Predicted effects of substitutions in a minibinder against a STAS/SEC14 domain-containing protein

The target was a bacterial STAS/SEC14 domain-containing protein: MSAEIISHIGGLVTAKISGKLTYSELTSLQKSVINIIGREGGIRVLVITEDFLGWDKAGDWDDISFQDTSDPYINKMALVGEKKWEELALLFTGKGFREFPIEYFTPAELSKAQAWLTEN

The starting minibinder had 91 residues: SEEDEEERRFLFAAYKAVMVYAYRRGELTREDIVSLRKVMVETADLGAEEVNRKFRKIYARLGLSRYLTKEGLKEIFRELGLEDLVEELEQ

Modelled complex:
């Protein structure tokens, strides 16, 4: 069980999530992203899931205060994970509702996700 | 089962499409969209029947039941360019 920033190079932030995502893990990750935005001004986000088991139900999953703070500074988000989680991950991250594009890729498509993140 | 997993995938995709459509039409607030995230987390490990039941109840409360007919879903899928979902619905 983990959720952490594994790479921050320029404006590219890479996070890794494993196992069952807890609300406190998401909140910690979001705080780290806000700190990076403070240095970079604008970011592109790569989220990699490994052995993802879904969400722990406890927590205020409808609290968007961190999202409200960070969204103006996010240009693109790529999600990498097993196909079976695609629709839930896109629903959870809000594809279609947020002001930046969000796309889902399988682990075999990691290079494609990285390339997509650098496109305008 | 594999059939249940495929039905769940379709349901989450369909309900997301209805949310996007309704939101773009000004029929949902941002708070509505975010509150549906909590429902998704609560239903992520449930079978298709229970997912459908819980989402239908919430969509009725939001005034979106009229979109949850076969005809309504087909129109929404086409409007959003989701032709694969139209084909799945007709199966």
């Amino acid at each position: 069980m983990s959720a952490e920033i594994i790479s921050h190079i320029g404006g590219l932030v890479t996070a890794k999530i494993s196992g069952k995502l807890t609300y406190s893990e998401l909140t910690s990750l979001q705080k780290s992203v806000i700190n990076i935005i403070g240095r970079e001004g604008g970011i592109r986000v790569l989220v990699i899931t490994e052995d993802f088991l879904g969400w722990d139900k406890a927590g205020d999953w409808d609290d968007i205060s961190f999202q409200d703070t960070s969204d103006p500074y996010i240009n693109k988000m790529a999600l990498v994970g097993e196909k079976k989680w695609e629709e839930l991950a896109l629903l959870f991250t809000g594809k279609g509702f947020r002001e930046f594009p969000i796309e889902y890729f399988t682990p075999a498509e990691l290079s494609k996700a990285q390339a997509w993140l650098t496109e305008n | 089962s594999e059939e249940d997993e495929e039905e769940r995938r379709f349901l989450f995709a369909a309900y997301k499409a209805v949310m996007v459509y309704a939101y773009r039409r000004g029929e949902l607030t941002r708070e509505d969209i975010v509150s549906l995230r909590k429902v998704m987390v609560e239903t992520a490990d449930l079978g298709a029947e229970e997912v459908n039941r819980k989402f239908r109840k919430i969509y009725a409360r939001l005034g979106l039941s009229r979109y949850l007919t076969k005809e309504g879903l087909k129109e929404i899928f086409r409007e959003l360019g989701l032709e694969d979902l139209v084909e799945e619905l007709e199966q």

Nothing was measured experimentally, and all structures and effects on binding are model predictions.

The first variant, with binder substitutions Tyr23→Gly and Arg37→Tyr, scored far below the start, which remained the working design. Tyr23 had rested against target Phe97, and Arg37 had hydrogen-bonded to target Gln67 and the Phe92 backbone. The variant could not be placed reliably, so its contacts were unknown.

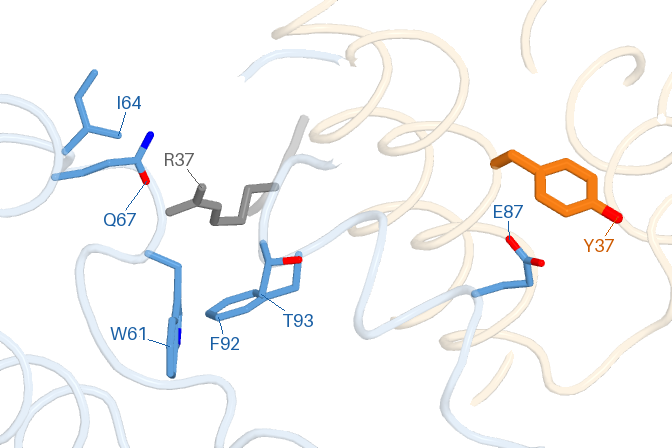
Arg37→Tyr overlaid on the earlier pose near target Gln67 and Phe92, with the old side chain gray, the new orange and target residues blue. Here and below, any dashes link polar atoms that lie close in one sampled model; a bond that most other predictions lack is treated as absent in the text.

Lys16→Phe with Arg30→His was predicted to impair binding. In helix 1, Phe16 kept the contacts with target Leu90 and Leu91 and added Lys95 and Phe97. In helix 2, His30 lost the salt bridge to target Asp68, which may have outweighed that gain.

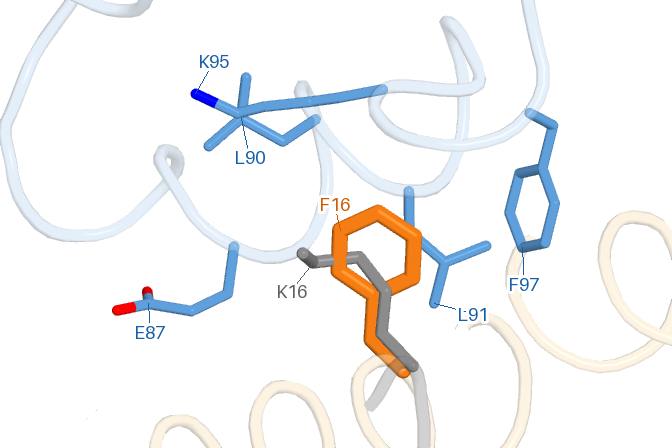
Lys16→Phe near target Leu90, Leu91, Lys95 and Phe97.

With Lys16→Ile and Val34→Phe, the modelled interface deteriorated. Ile16 exchanged target Leu90 for Glu87, while Phe34 exchanged target Asp62 for Gln67. Binder Arg37 lost its hydrogen bond to that glutamine, possibly through crowding by the ring.

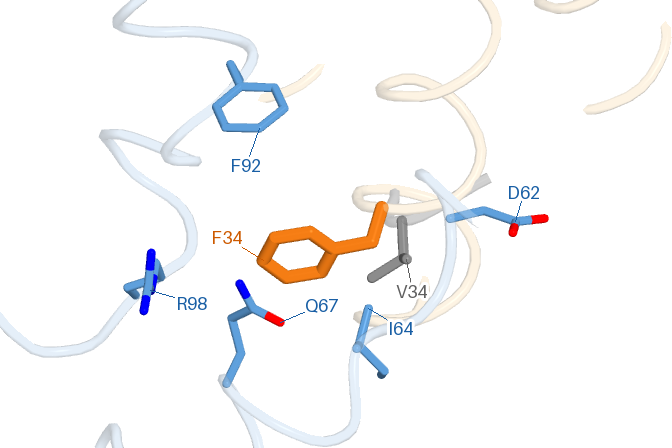
Val34→Phe near target Asp62, Ile64 and Gln67.

Lys16→His with Val41→Ile scored far above the start and became the working design. His16 retained target Leu90 and Leu91, reached Lys95 and Phe97, and hydrogen-bonded to the Lys95 backbone. Ile41 added target Lys57 to valine's contacts with Trp55, Trp61 and Phe92. A ring that both packs and hydrogen-bonds plausibly suited position 16, although neither substitution was tested alone.

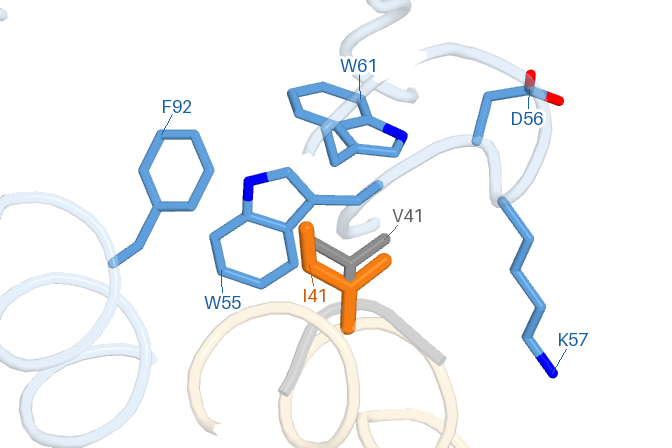
Val41→Ile near target Trp55, Lys57, Trp61 and Phe92.

Ile33→Ala with Arg37→Leu left predicted binding essentially unchanged and was not retained. Ala33 still reached target Phe97, and Leu37 stayed against target Phe92 without arginine's hydrogen bonds to the backbone. Those bonds appeared dispensable here, though new contacts from binder Arg9 to target Lys83 and Glu87 may have compensated.

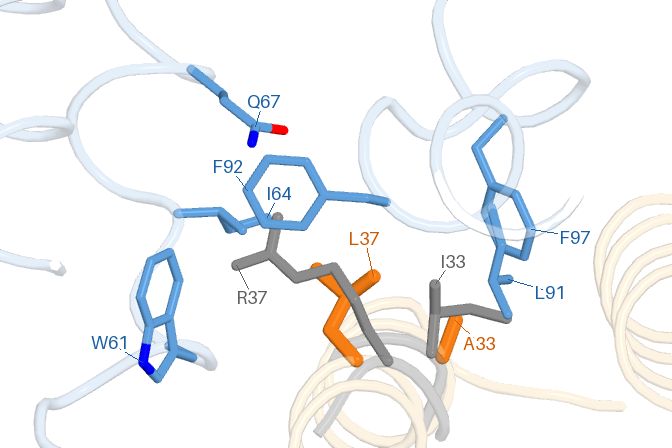
Arg37→Leu and Ile33→Ala near target Trp61, Phe92 and Phe97.

The pair Met40→His and Glu42→Tyr was expected to hurt binding. Flexible Met40 had spanned target Trp55, Leu88, Leu91 and Phe92, whereas the more polar histidine reached only the last two. Position 42 still hydrogen-bonded to target Lys57, so reduced hydrophobic coverage was the likelier cause.

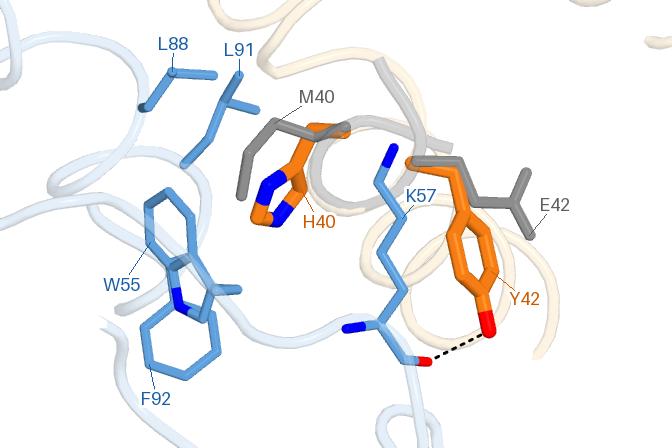
Met40→His and Glu42→Tyr near target Trp55, Lys57, Leu88 and Phe92.

After His16→Ile and Ile33→Leu, the modelled interface deteriorated sharply. Leu33 preserved the contact with target Phe97. Ile16 touched only target Glu87 and Leu91, giving up Leu90, Lys95, Phe97 and the hydrogen bond, which suggested that hydrophobicity alone could not replace histidine.

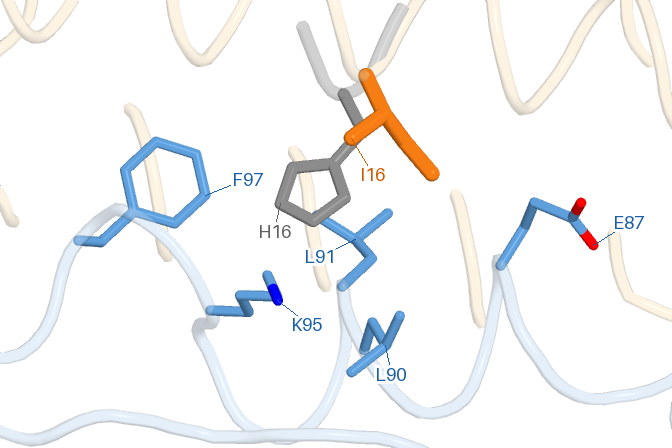
His16→Ile near target Glu87, Leu90, Leu91 and Lys95.

Arg8→Leu with Val20→Phe, both in helix 1, scored far below the working design. Arg8 had only grazed target Leu88, and Leu8 made no lasting contact. Phe20 met target Gly96 and Phe97 just as valine had. Binder Arg37 lost its hydrogen bond to the target Trp61 backbone, but the contacts did not explain so large a decline.

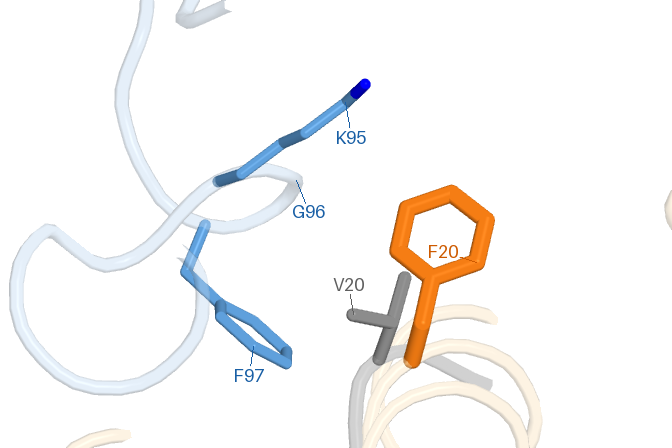
Val20→Phe near target Lys95, Gly96 and Phe97.

Combining Ala13→His and Asp45→Trp was predicted to diminish binding greatly. His13 gained a hydrogen bond to target Glu87, which alanine had merely touched. In the binder's loop, Trp45 lay against target Leu53 and Trp85, and target Lys57 lost both its salt bridge with Asp45 and its hydrogen bond to the binder's Glu42 backbone. The new contacts apparently could not replace that polar anchor.

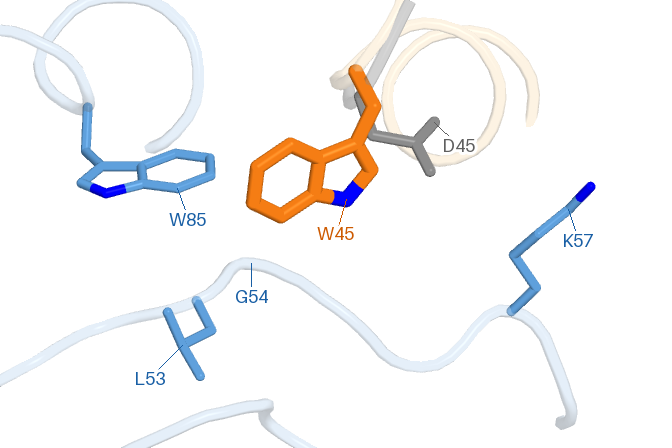
Asp45→Trp near target Leu53, Lys57 and Trp85.

Ile33→Val with Leu36→Ile, both in helix 2, was predicted to improve binding and was carried forward. Val33 kept target Phe97, and position 36 had no stable target contact before or after. Binder Arg9 gained a salt bridge to target Glu87, despite nearing the like-charged Lys83, while binder Ala13, His16 and Met19 lost some packing. A small shift of the helices may have been responsible, since the local contacts offered no explanation.

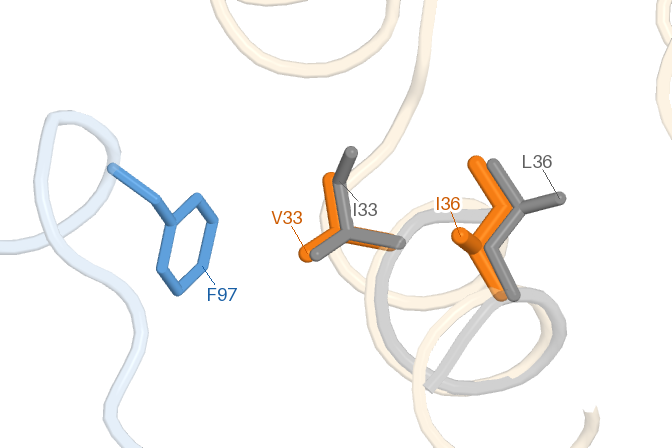
Ile33→Val and Leu36→Ile, shown with target Phe97.

The variant bearing His16→Asp and Ile41→Val scored far below the new working design. No dependable binding arrangement emerged. Valine had been accommodated at position 41 in the start, so suspicion fell on aspartate, a short, charged residue placed where histidine had covered target Leu90 and Leu91.

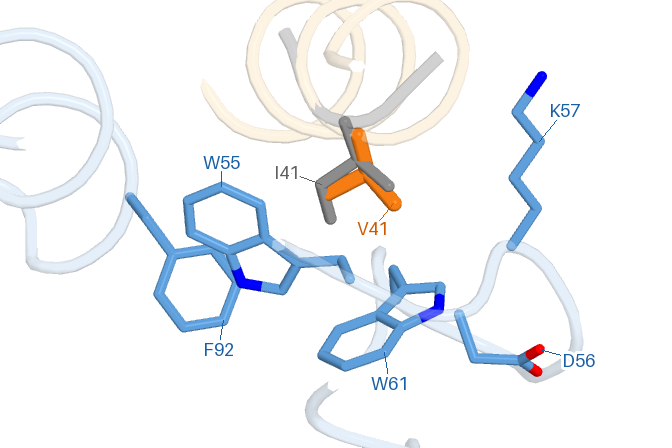
Ile41→Val near target Trp55, Lys57, Trp61 and Phe92.

Phe12→Leu with Asp45→Pro was expected to hurt binding severely. Leu12 kept phenylalanine's contact with target Leu88 and added Glu87, but Pro45 could not pair with target Lys57. Binder Arg9 also lost target Glu87, and restored packing by binder Ala13 and Met19 seemingly did not offset the missing salt bridges.

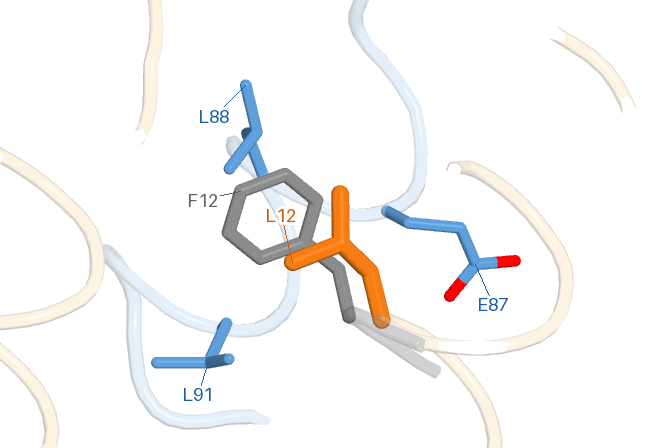
Phe12→Leu near target Glu87, Leu88 and Leu91.

With Tyr23→Val and Asp45→Tyr, the modelled interface deteriorated markedly. Val23 still touched target Phe97, while Tyr45 traded the salt bridge with target Lys57 for a hydrogen bond to the Leu53 backbone. The bridge from binder Arg9 also disappeared. The result again suggested a need for negative charge at position 45, although its replacement always accompanied another substitution.

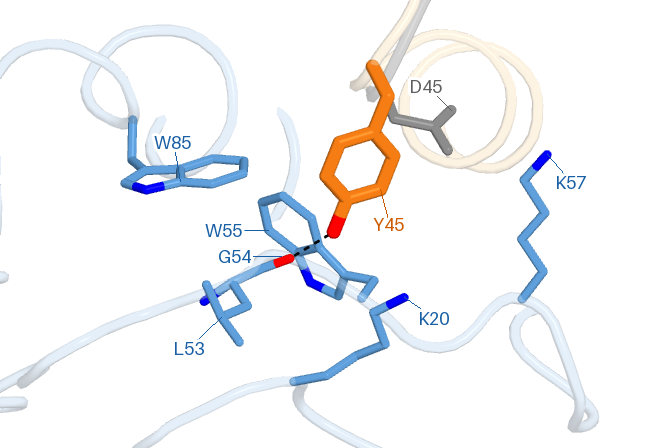
Asp45→Tyr near target Leu53, Trp55 and Lys57.

Tyr23→Gln with Arg37→Asp scored below the working design. Gln23 remained against target Phe97, but Asp37 lost the hydrogen bond to the target Trp61 backbone and only brushed Leu91 and Phe92. A short acid probably suited this hydrophobic patch poorly, and binder Arg9 again lost its salt bridge.

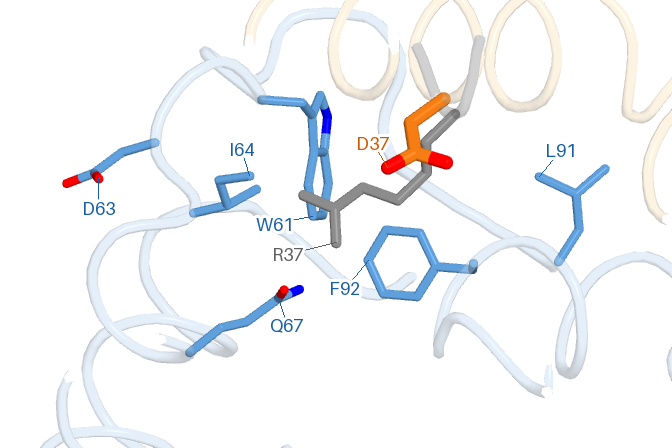
Arg37→Asp near target Trp61, Asp63, Leu91 and Phe92.

Val34→Gly with Ile41→Val was predicted to boost binding and became the working design. Gly34 only skimmed target Asp62 and Ile64, where valine had packed, and Val41 released target Lys57 while keeping its aromatic partners. However, binder Val33 and Arg37 now reached target Ile64, and Arg37 hydrogen-bonded to the target Asp63 backbone. Removing bulk may have let helix 2 settle closer.

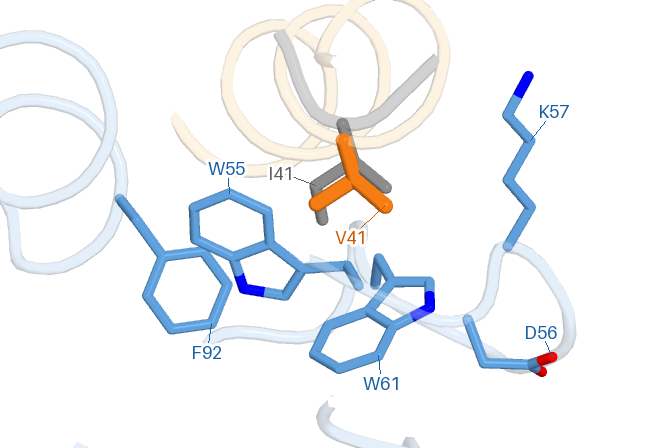
Ile41→Val beside target Trp55, Lys57, Trp61 and Phe92.

Met40→Leu with Glu42→Asp scored about level with the working design and was not adopted. Leu40 lost target Trp55 but held Leu88, Leu91 and Phe92, while binder Met19 and Phe55 gained contact with target Leu91. Position 42 bonded to target Lys57 through its own backbone, which probably explained its tolerance of a shorter side chain.

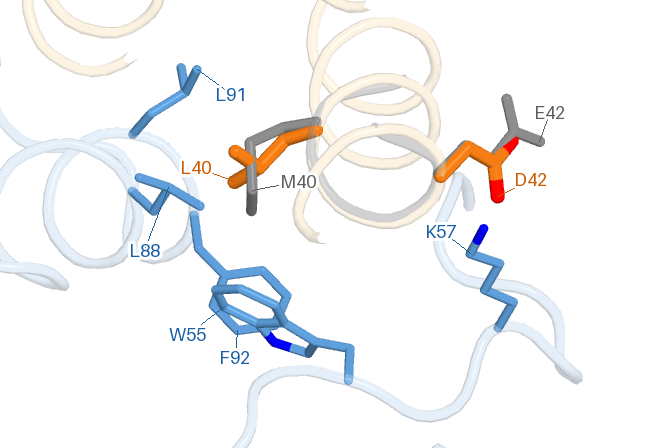
Met40→Leu and Glu42→Asp near target Trp55, Lys57, Leu88 and Leu91.

The best design overall carried Lys16→His, Ile33→Val, Val34→Gly and Leu36→Ile, and scored far above the start with a confidently modelled interface: SEEDEEERRFLFAAYHAVMVYAYRRGELTREDVGSIRKVMVETADLGAEEVNRKFRKIYARLGLSRYLTKEGLKEIFRELGLEDLVEELEQ

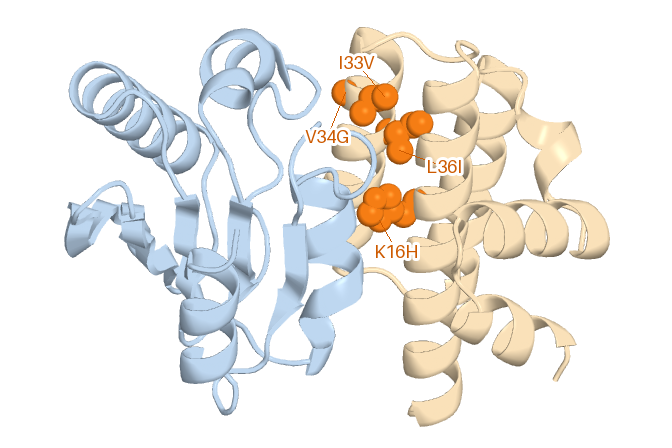
The final complex, with the target pale blue, the binder pale orange and side chains that differ from the start as orange spheres.

The predictions favored a binder that covered the target's hydrophobic surface: Phe12 against target Leu88, methionine or leucine at position 40 against target Leu88, Leu91 and Phe92, and valine or isoleucine at 41 against target Trp55, Trp61 and Phe92. Binder Tyr23 and Val33 covered target Phe97, and little bulk appeared preferable at 34. At position 16 the preferred residue was histidine, which combined packing with a hydrogen bond to the target Lys95 backbone, while arginine or leucine served at 37.

Around this core, the predictions favored salt bridges from binder Asp45, Arg30 and Arg9 to target Lys57, Asp68 and Glu87, respectively. With the caution that all substitutions came in pairs, they argued against removing those charges, placing isoleucine or aspartate at 16, aspartate at 37 or histidine at 40, and introducing large aromatic rings at 20, 34 or 37.